User: The target is the plasmid maintenance system antidote protein from Gammaproteobacteria.

Target sequence: MTYQQHQPPHVGALIYRTYIEPFEHVSANKIASALGVAPSTFNRLLNGKSDLSPEMAVKLSAVLGGSAESWLRLQESYDLWQARQQVNTQSLRRMKFDEPSMSQAATA

Starting minibinder sequence: QSLQDILSDIIDAMGDVDEEAFEKANKELLDYAIALLKAAAAGDGGDDDDDDEEKKKAIRTALILIYNAIFMLQLFEAVKANQ

Reply: All structures and binding effects here are computed predictions, not measurements.

User: Is L7Q+G15A tolerated in the binder without loss of affinity?

Reply: Yes, and predicted affinity even improves, so this mutant becomes the parent. On the binder's first helix, L7 lies against target T18, Y19 and F23. Glutamine gives up F23 but adds a hydrogen bond to the T18 backbone. The new methyl at position 15 rests on target S70 and L74, which glycine only grazes. Either mutation could supply the gain.

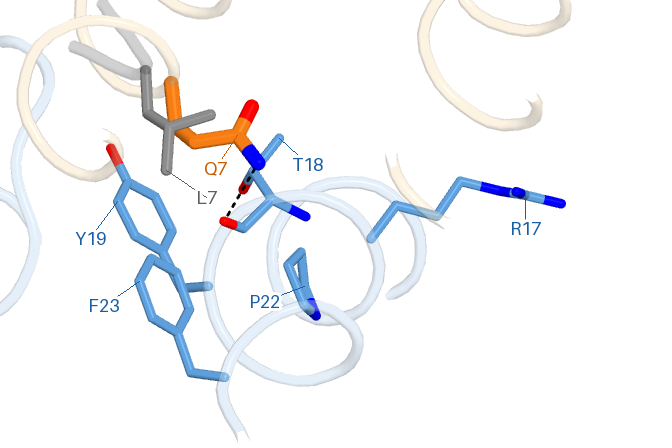
L7Q near target T18, Y19 and F23, with the old side chain gray, the new one orange and target residues blue. The close-ups each come from a single predicted structure, whose polar contacts are dashed; a bond that most other predictions lack is treated as absent in the text.

User: If Q4R+I11V goes into that parent, what happens to binding?

Reply: Predicted binding decreases sharply. Binder I11 fits against target L14, T18 and W71, while the shorter valine reaches only W71, probably leaving a largely hydrophobic patch underfilled. Arginine also loses the hydrogen bond from binder Q4 to the target's L64 backbone. The parent stays.

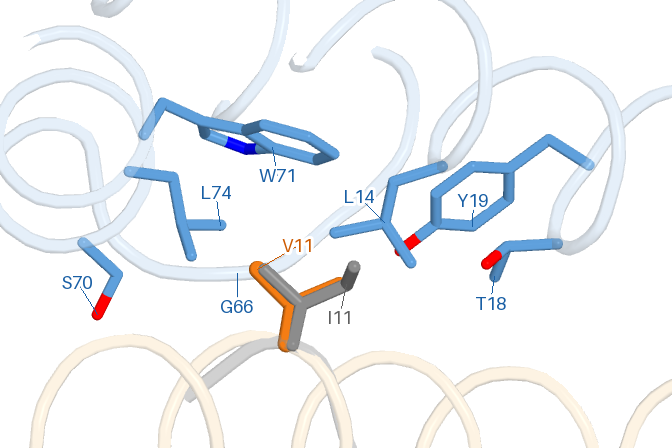
I11V beside target L14, T18 and W71.

User: What is the expected binding outcome of R60A+L65K+E77R?

Reply: Probably diminished binding, so the parent is kept. On the binder's third helix, K65 preserves leucine's contact with target P22 and adds a hydrogen bond to its backbone. Positions 60 and 77 lose marginal contacts with target E21 and H6. These small changes don't clearly explain the decline.

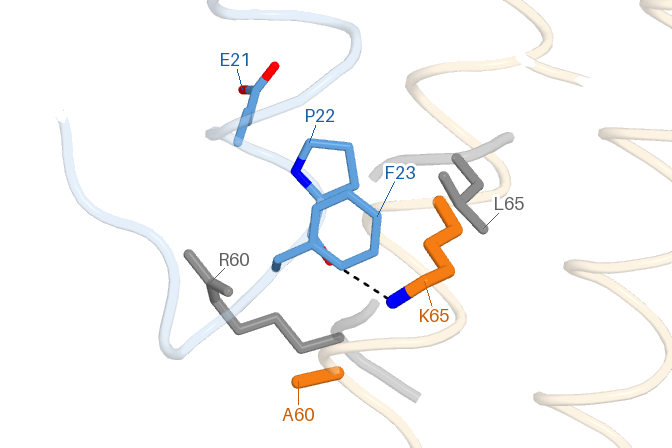
L65K and R60A near target E21, P22 and F23.

User: Does affinity survive K56R+N82Q?

Reply: Not fully: it is predicted to fall. Binder position 56 makes no lasting target contact with either residue. N82, near the binder's end, hydrogen-bonds to the side chain and backbone of target S77. The longer glutamine still meets target W81 and R84 but misses S77, which may be the cost.

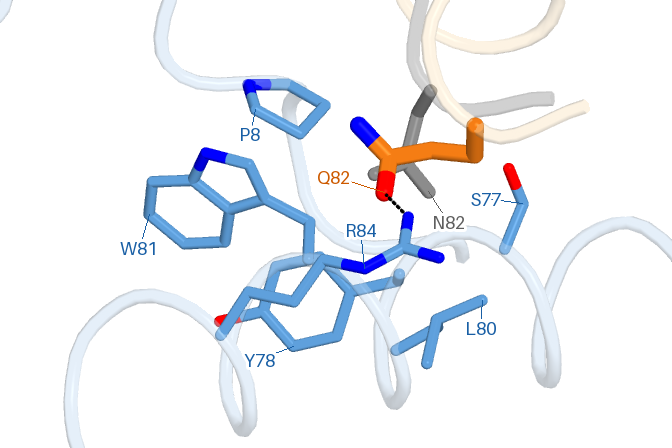
N82Q with target S77, W81 and R84.

User: What happens to binding with S8Q+F71W?

Reply: Binding decreases in the prediction. Tryptophan extends binder F71's contact with target R17 to A13 and L14. Glutamine keeps binder S8's hydrogen bond to target Y19 but loses the one to the G66 backbone, and binder Q4 lets go of target L64. A poorer fit along this target loop may outweigh the extra surface.

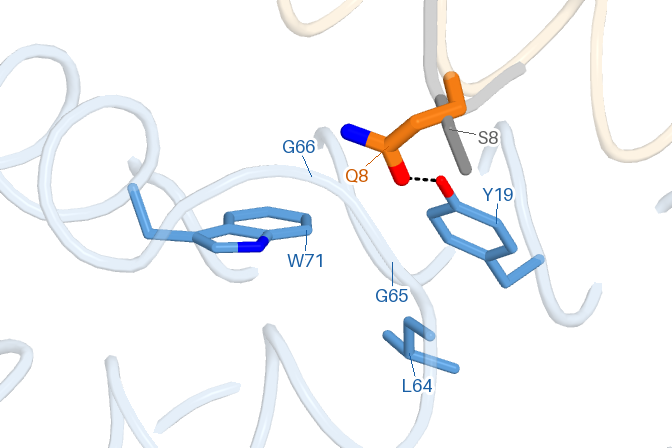
S8Q near target Y19, G65 and G66.

User: What outcome is expected for S8E+A15D+F71A?

Reply: Probably much weaker binding, and no reliable complex emerges, so the new contacts are unknown. Plausibly, glutamate crowds the target's G66 loop, aspartate puts a charge against hydrophobic target L74, and alanine removes the ring that lies on target R17.

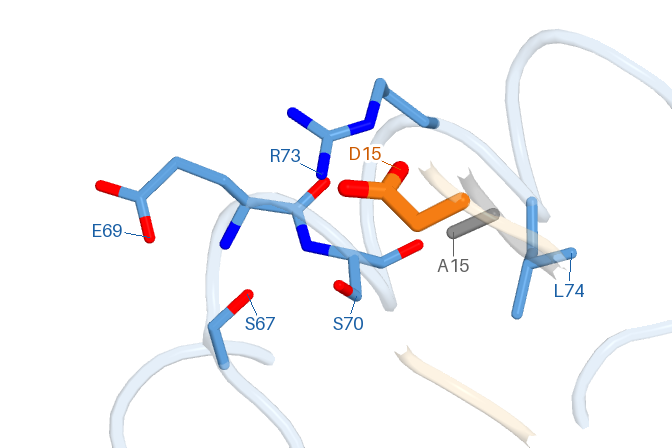
A15D overlaid on the parent's pose, near target S70, R73 and L74.

User: Is D16S+A81V+N82E tolerated?

Reply: No, predicted affinity is lost. Serine removes binder D16's salt bridge to target R73, and V81 lacks alanine's contact with target H6. E82 forms a salt bridge with target R84 but, like glutamine, forfeits the hydrogen bonds to S77. The new charge pair apparently doesn't cover the losses.

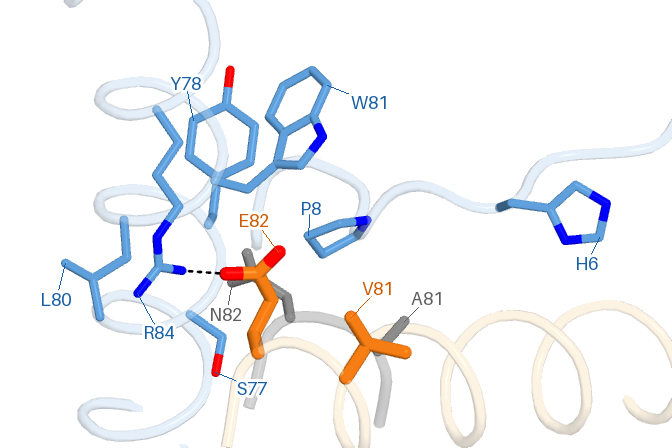
N82E and A81V near target H6, S77, W81 and R84.

User: Suppose L3N+D12Y+N68D is introduced. How does binding respond?

Reply: It is predicted to drop steeply, with no trustworthy binding arrangement. In the parent, L3 touches target F23, D12 hydrogen-bonds to target S67 and S70, and N68 to target R17 and E21. Aspartate at 68 cannot donate hydrogen bonds as the amide does and might repel E21, but any of these mutations could be responsible.

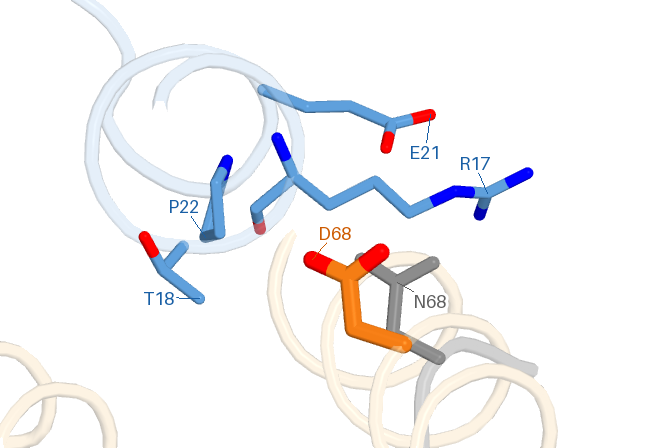
N68D superimposed on the parent's pose, near target R17 and E21.

User: What is the expected outcome of A15G+L75M+A78S?

Reply: Probably improved binding, making this the new parent. Binder L75 touches only target P9, whereas flexible methionine also reaches L14 and L74, plausibly filling a hydrophobic gap. Position 78 shifts from target H6 to P8. Restoring glycine at 15 gives up close packing on target S70 and L74, so alanine there looks dispensable. No single mutation can be credited.

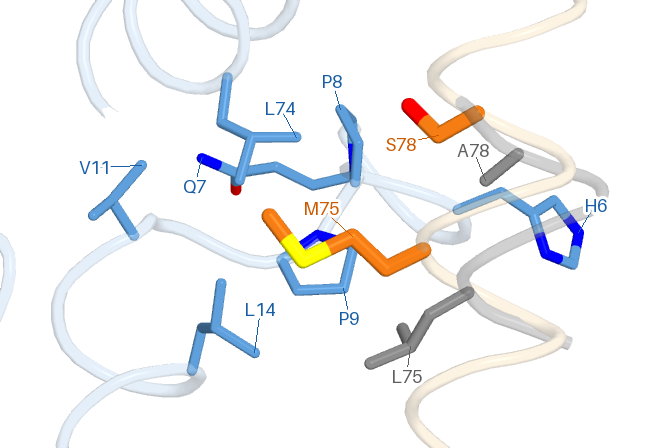
L75M and A78S with target P8, P9, L14 and L74.

User: Can this parent take M72F+V79L without losing affinity?

Reply: Yes, with predicted affinity about unchanged, so the parent stays. F72 keeps methionine's contact with target L14 and adds T18. L79 settles against target L74, which valine only brushes, while binder M14 loses that same partner. More hydrophobic bulk seems merely to redistribute the packing.

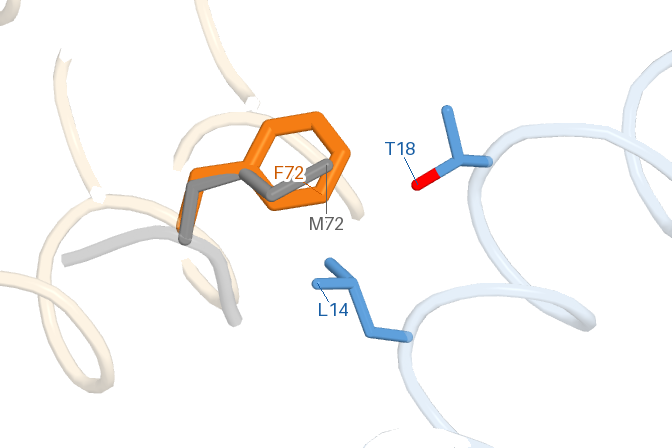
M72F beside target L14 and T18.

User: What happens to binding with Q4R+M72F?

Reply: Predicted binding stays put, and the parent is retained. Binder R4 keeps glutamine's hydrogen bond to the target's L64 backbone and adds one to V63, while F72 again reaches target T18. This points to I11V as the likelier cause of the earlier Q4R+I11V loss, although the parent differs.

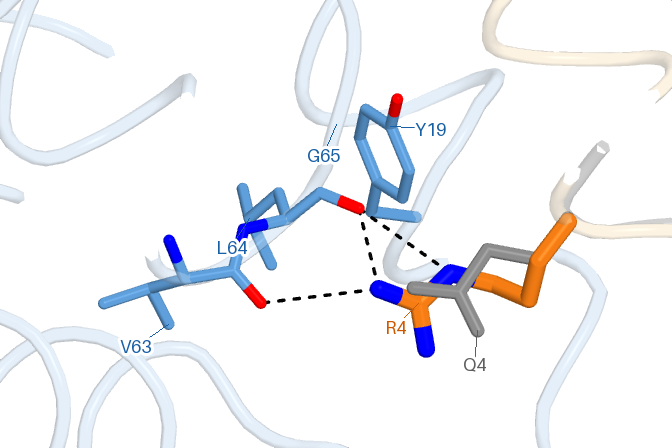
Q4R near target V63 and L64.

User: What should I expect from D16E+K57E?

Reply: Probably unchanged binding, with no change of parent. Binder E16 loses aspartate's salt bridge to target R73, and E57 replaces lysine's salt bridge to target E24 with a nearby like charge. The contacts would suggest a penalty, so these charge pairs seem to contribute little, perhaps because water screens them.

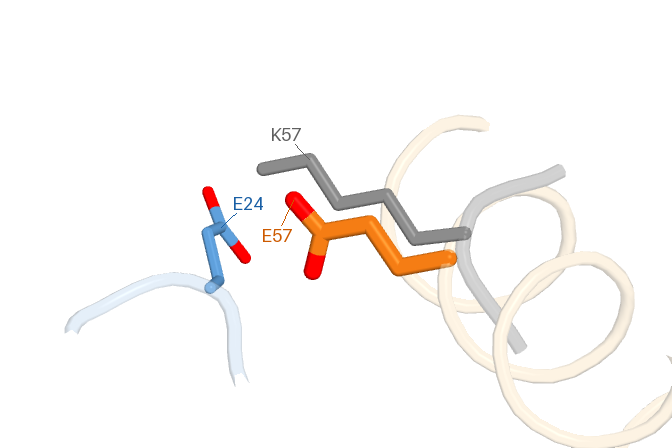
K57E next to target E24.

User: Is I64Y+S78P+N82L tolerated without loss of affinity?

Reply: No, predicted affinity falls. Binder Y64 covers target E21 and P22 as isoleucine does. P78 adds contact with target H6 and Q7, but proline can distort a helix. L82 lies against target P8, S77 and W81 yet cannot make asparagine's side-chain hydrogen bonds, so again a weaker mutant lacks the links to S77.

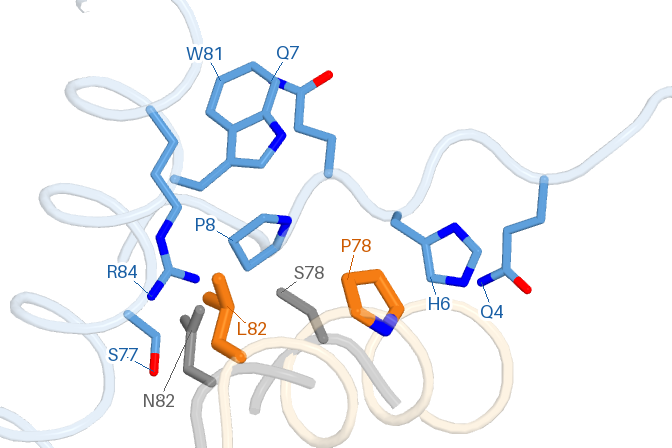
N82L and S78P near target H6, P8, S77 and W81.

User: If S8A+M14F+D16E is introduced, what happens?

Reply: Modelled binding decreases greatly. Alanine loses binder S8's hydrogen bond to the target's G66 backbone. Binder M14 spans target L14 and L74, while the stiffer phenylalanine holds only L74. E16 again loosens from target R73, but that is tolerated alongside K57E, so suspicion falls on the other mutations.

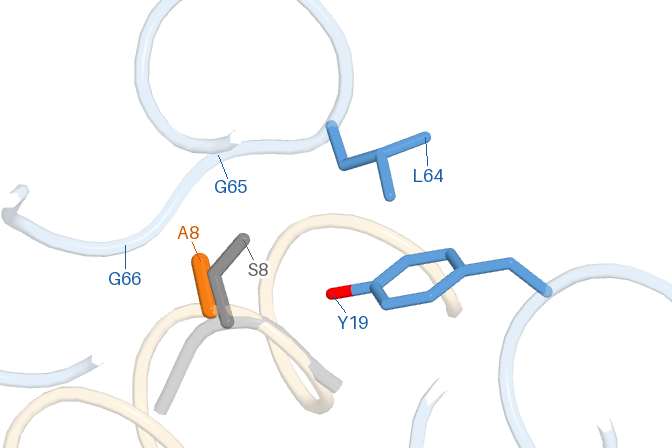
S8A beside target G65 and G66.

User: What is the expected binding outcome of Q4E+Q7W+M75V?

Reply: Probably about the same binding, so the parent stands. Binder E4 loses the hydrogen bond to target L64, and V75 retains target P9 without reaching L14 or L74. W7 trades glutamine's hydrogen bond to target T18 for broad contact across T18, Y19 and F23. That aromatic packing may offset the losses.

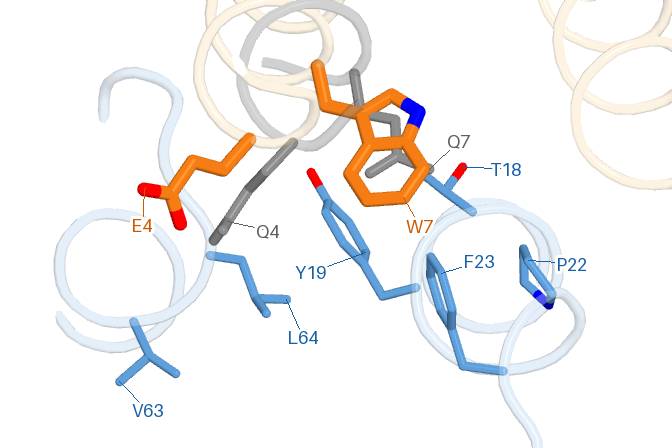
Q7W and Q4E near target T18, Y19, F23 and L64.

User: Does affinity hold up with S8L+S78Y?

Reply: No, a large loss is predicted. Binder L8 touches target G65 but lacks serine's hydrogen bond to G66, and the neighboring bonds from binder Q4 to target L64 and binder D12 to the target's S67 side chain also disappear. Y78 extends from target P8 to P9 and W81, though its bulk could also disturb the fit.

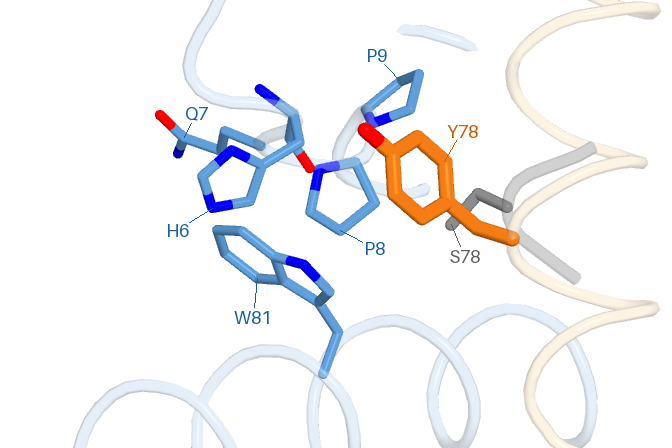
S78Y with target P8, P9 and W81.

User: What does G15V+V79G do to binding?

Reply: It drops heavily in the prediction. Binder V15 presses on target S70, R73 and L74, where glycine hardly makes contact, and binder M14 loses target L14 and L74, suggesting that valine wedges the helix away. G79 loses valine's faint contact with target L74 and S77 and may destabilize its own helix.

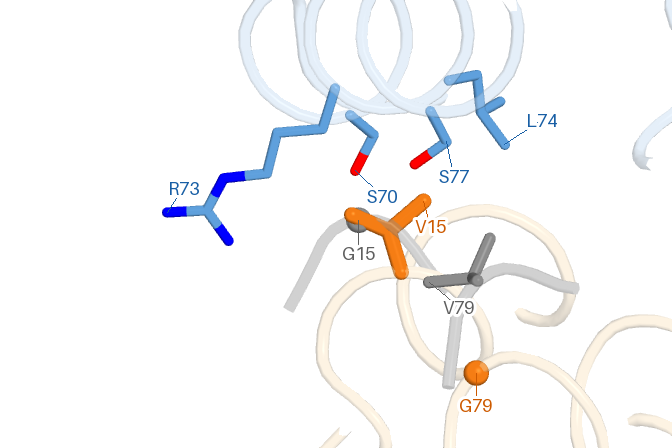
G15V and V79G near target S70, R73, L74 and S77.

User: What outcome is expected for D12G+L65I+N68R?

Reply: Probably greatly diminished binding. Glycine erases binder D12's hydrogen bonds to target S67 and S70, and I65 loses leucine's contact with target P22. R68 lies against target R17 and T18 without asparagine's hydrogen bonds to R17, bringing like charges together. Each could contribute.

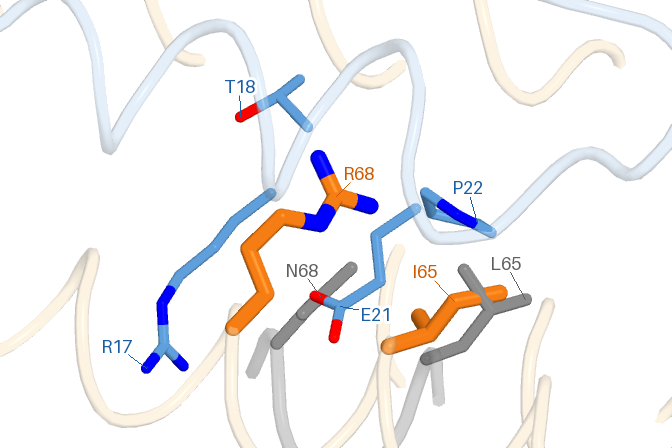
N68R and L65I near target R17, T18 and P22.

User: Is Q4I+G15F+K57N tolerated?

Reply: No, predicted affinity falls sharply. Binder I4 swaps the hydrogen bond to target L64 for contact with Y19 and F23, and N57 loses the salt bridge to target E24. Both bonds are expendable in other mutants, which points toward F15. Its ring meets target S70, W71 and L74 and seems to displace the helix, as binder I11 loses target W71 and binder S8 loses target G66.

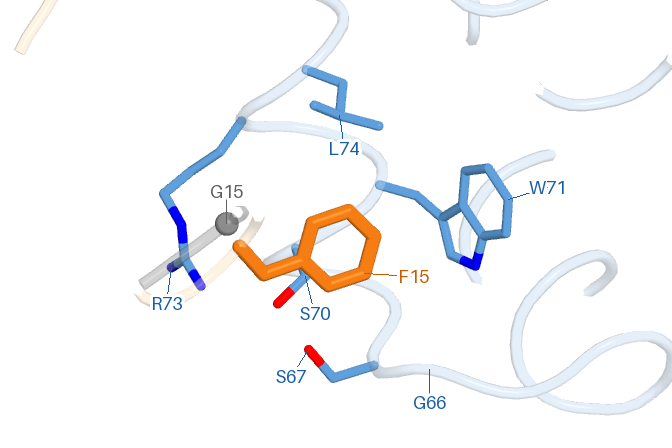
G15F beside target S70, W71 and L74.

User: Which design is best overall, and what does this target want from a binder?

Reply: The best is the current parent, which carries L7Q+L75M+A78S and is predicted to bind better than the start, with a confidently modelled interface.

Final sequence: QSLQDIQSDIIDAMGDVDEEAFEKANKELLDYAIALLKAAAAGDGGDDDDDDEEKKKAIRTALILIYNAIFMLQMFESVKANQ

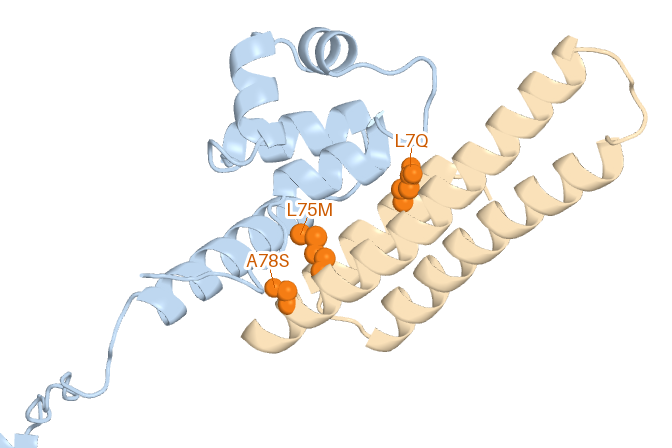
The final complex, with the target pale blue, the binder pale orange and side chains that differ from the start as orange spheres.

Mutations come in groups, so each preference is an inference. On the binder's first helix, the predictions favor small polar S8 and D12 hydrogen-bonding to target G66, S67 and S70, isoleucine at 11 against target W71, and flexible M14 across target L14 and L74. Position 15 suits glycine or alanine, and position 7 accepts glutamine or tryptophan over target T18.

On the third helix, they favor the amides of N68 at target R17 and N82 at target S77, leucine at 65 on target P22, and phenylalanine at 71. Methionine at 75, reaching target P9, L14 and L74, pairs well with a small residue at 78. Binder positions 4 and 72 are more permissive, and the salt bridges from 16 and 57 appear optional.

The predictions argue against shortening I11, placing anything larger than alanine at 15, or giving up the hydrogen-bonding side chains at 8, 12, 68 and 82 for extra bulk or charge.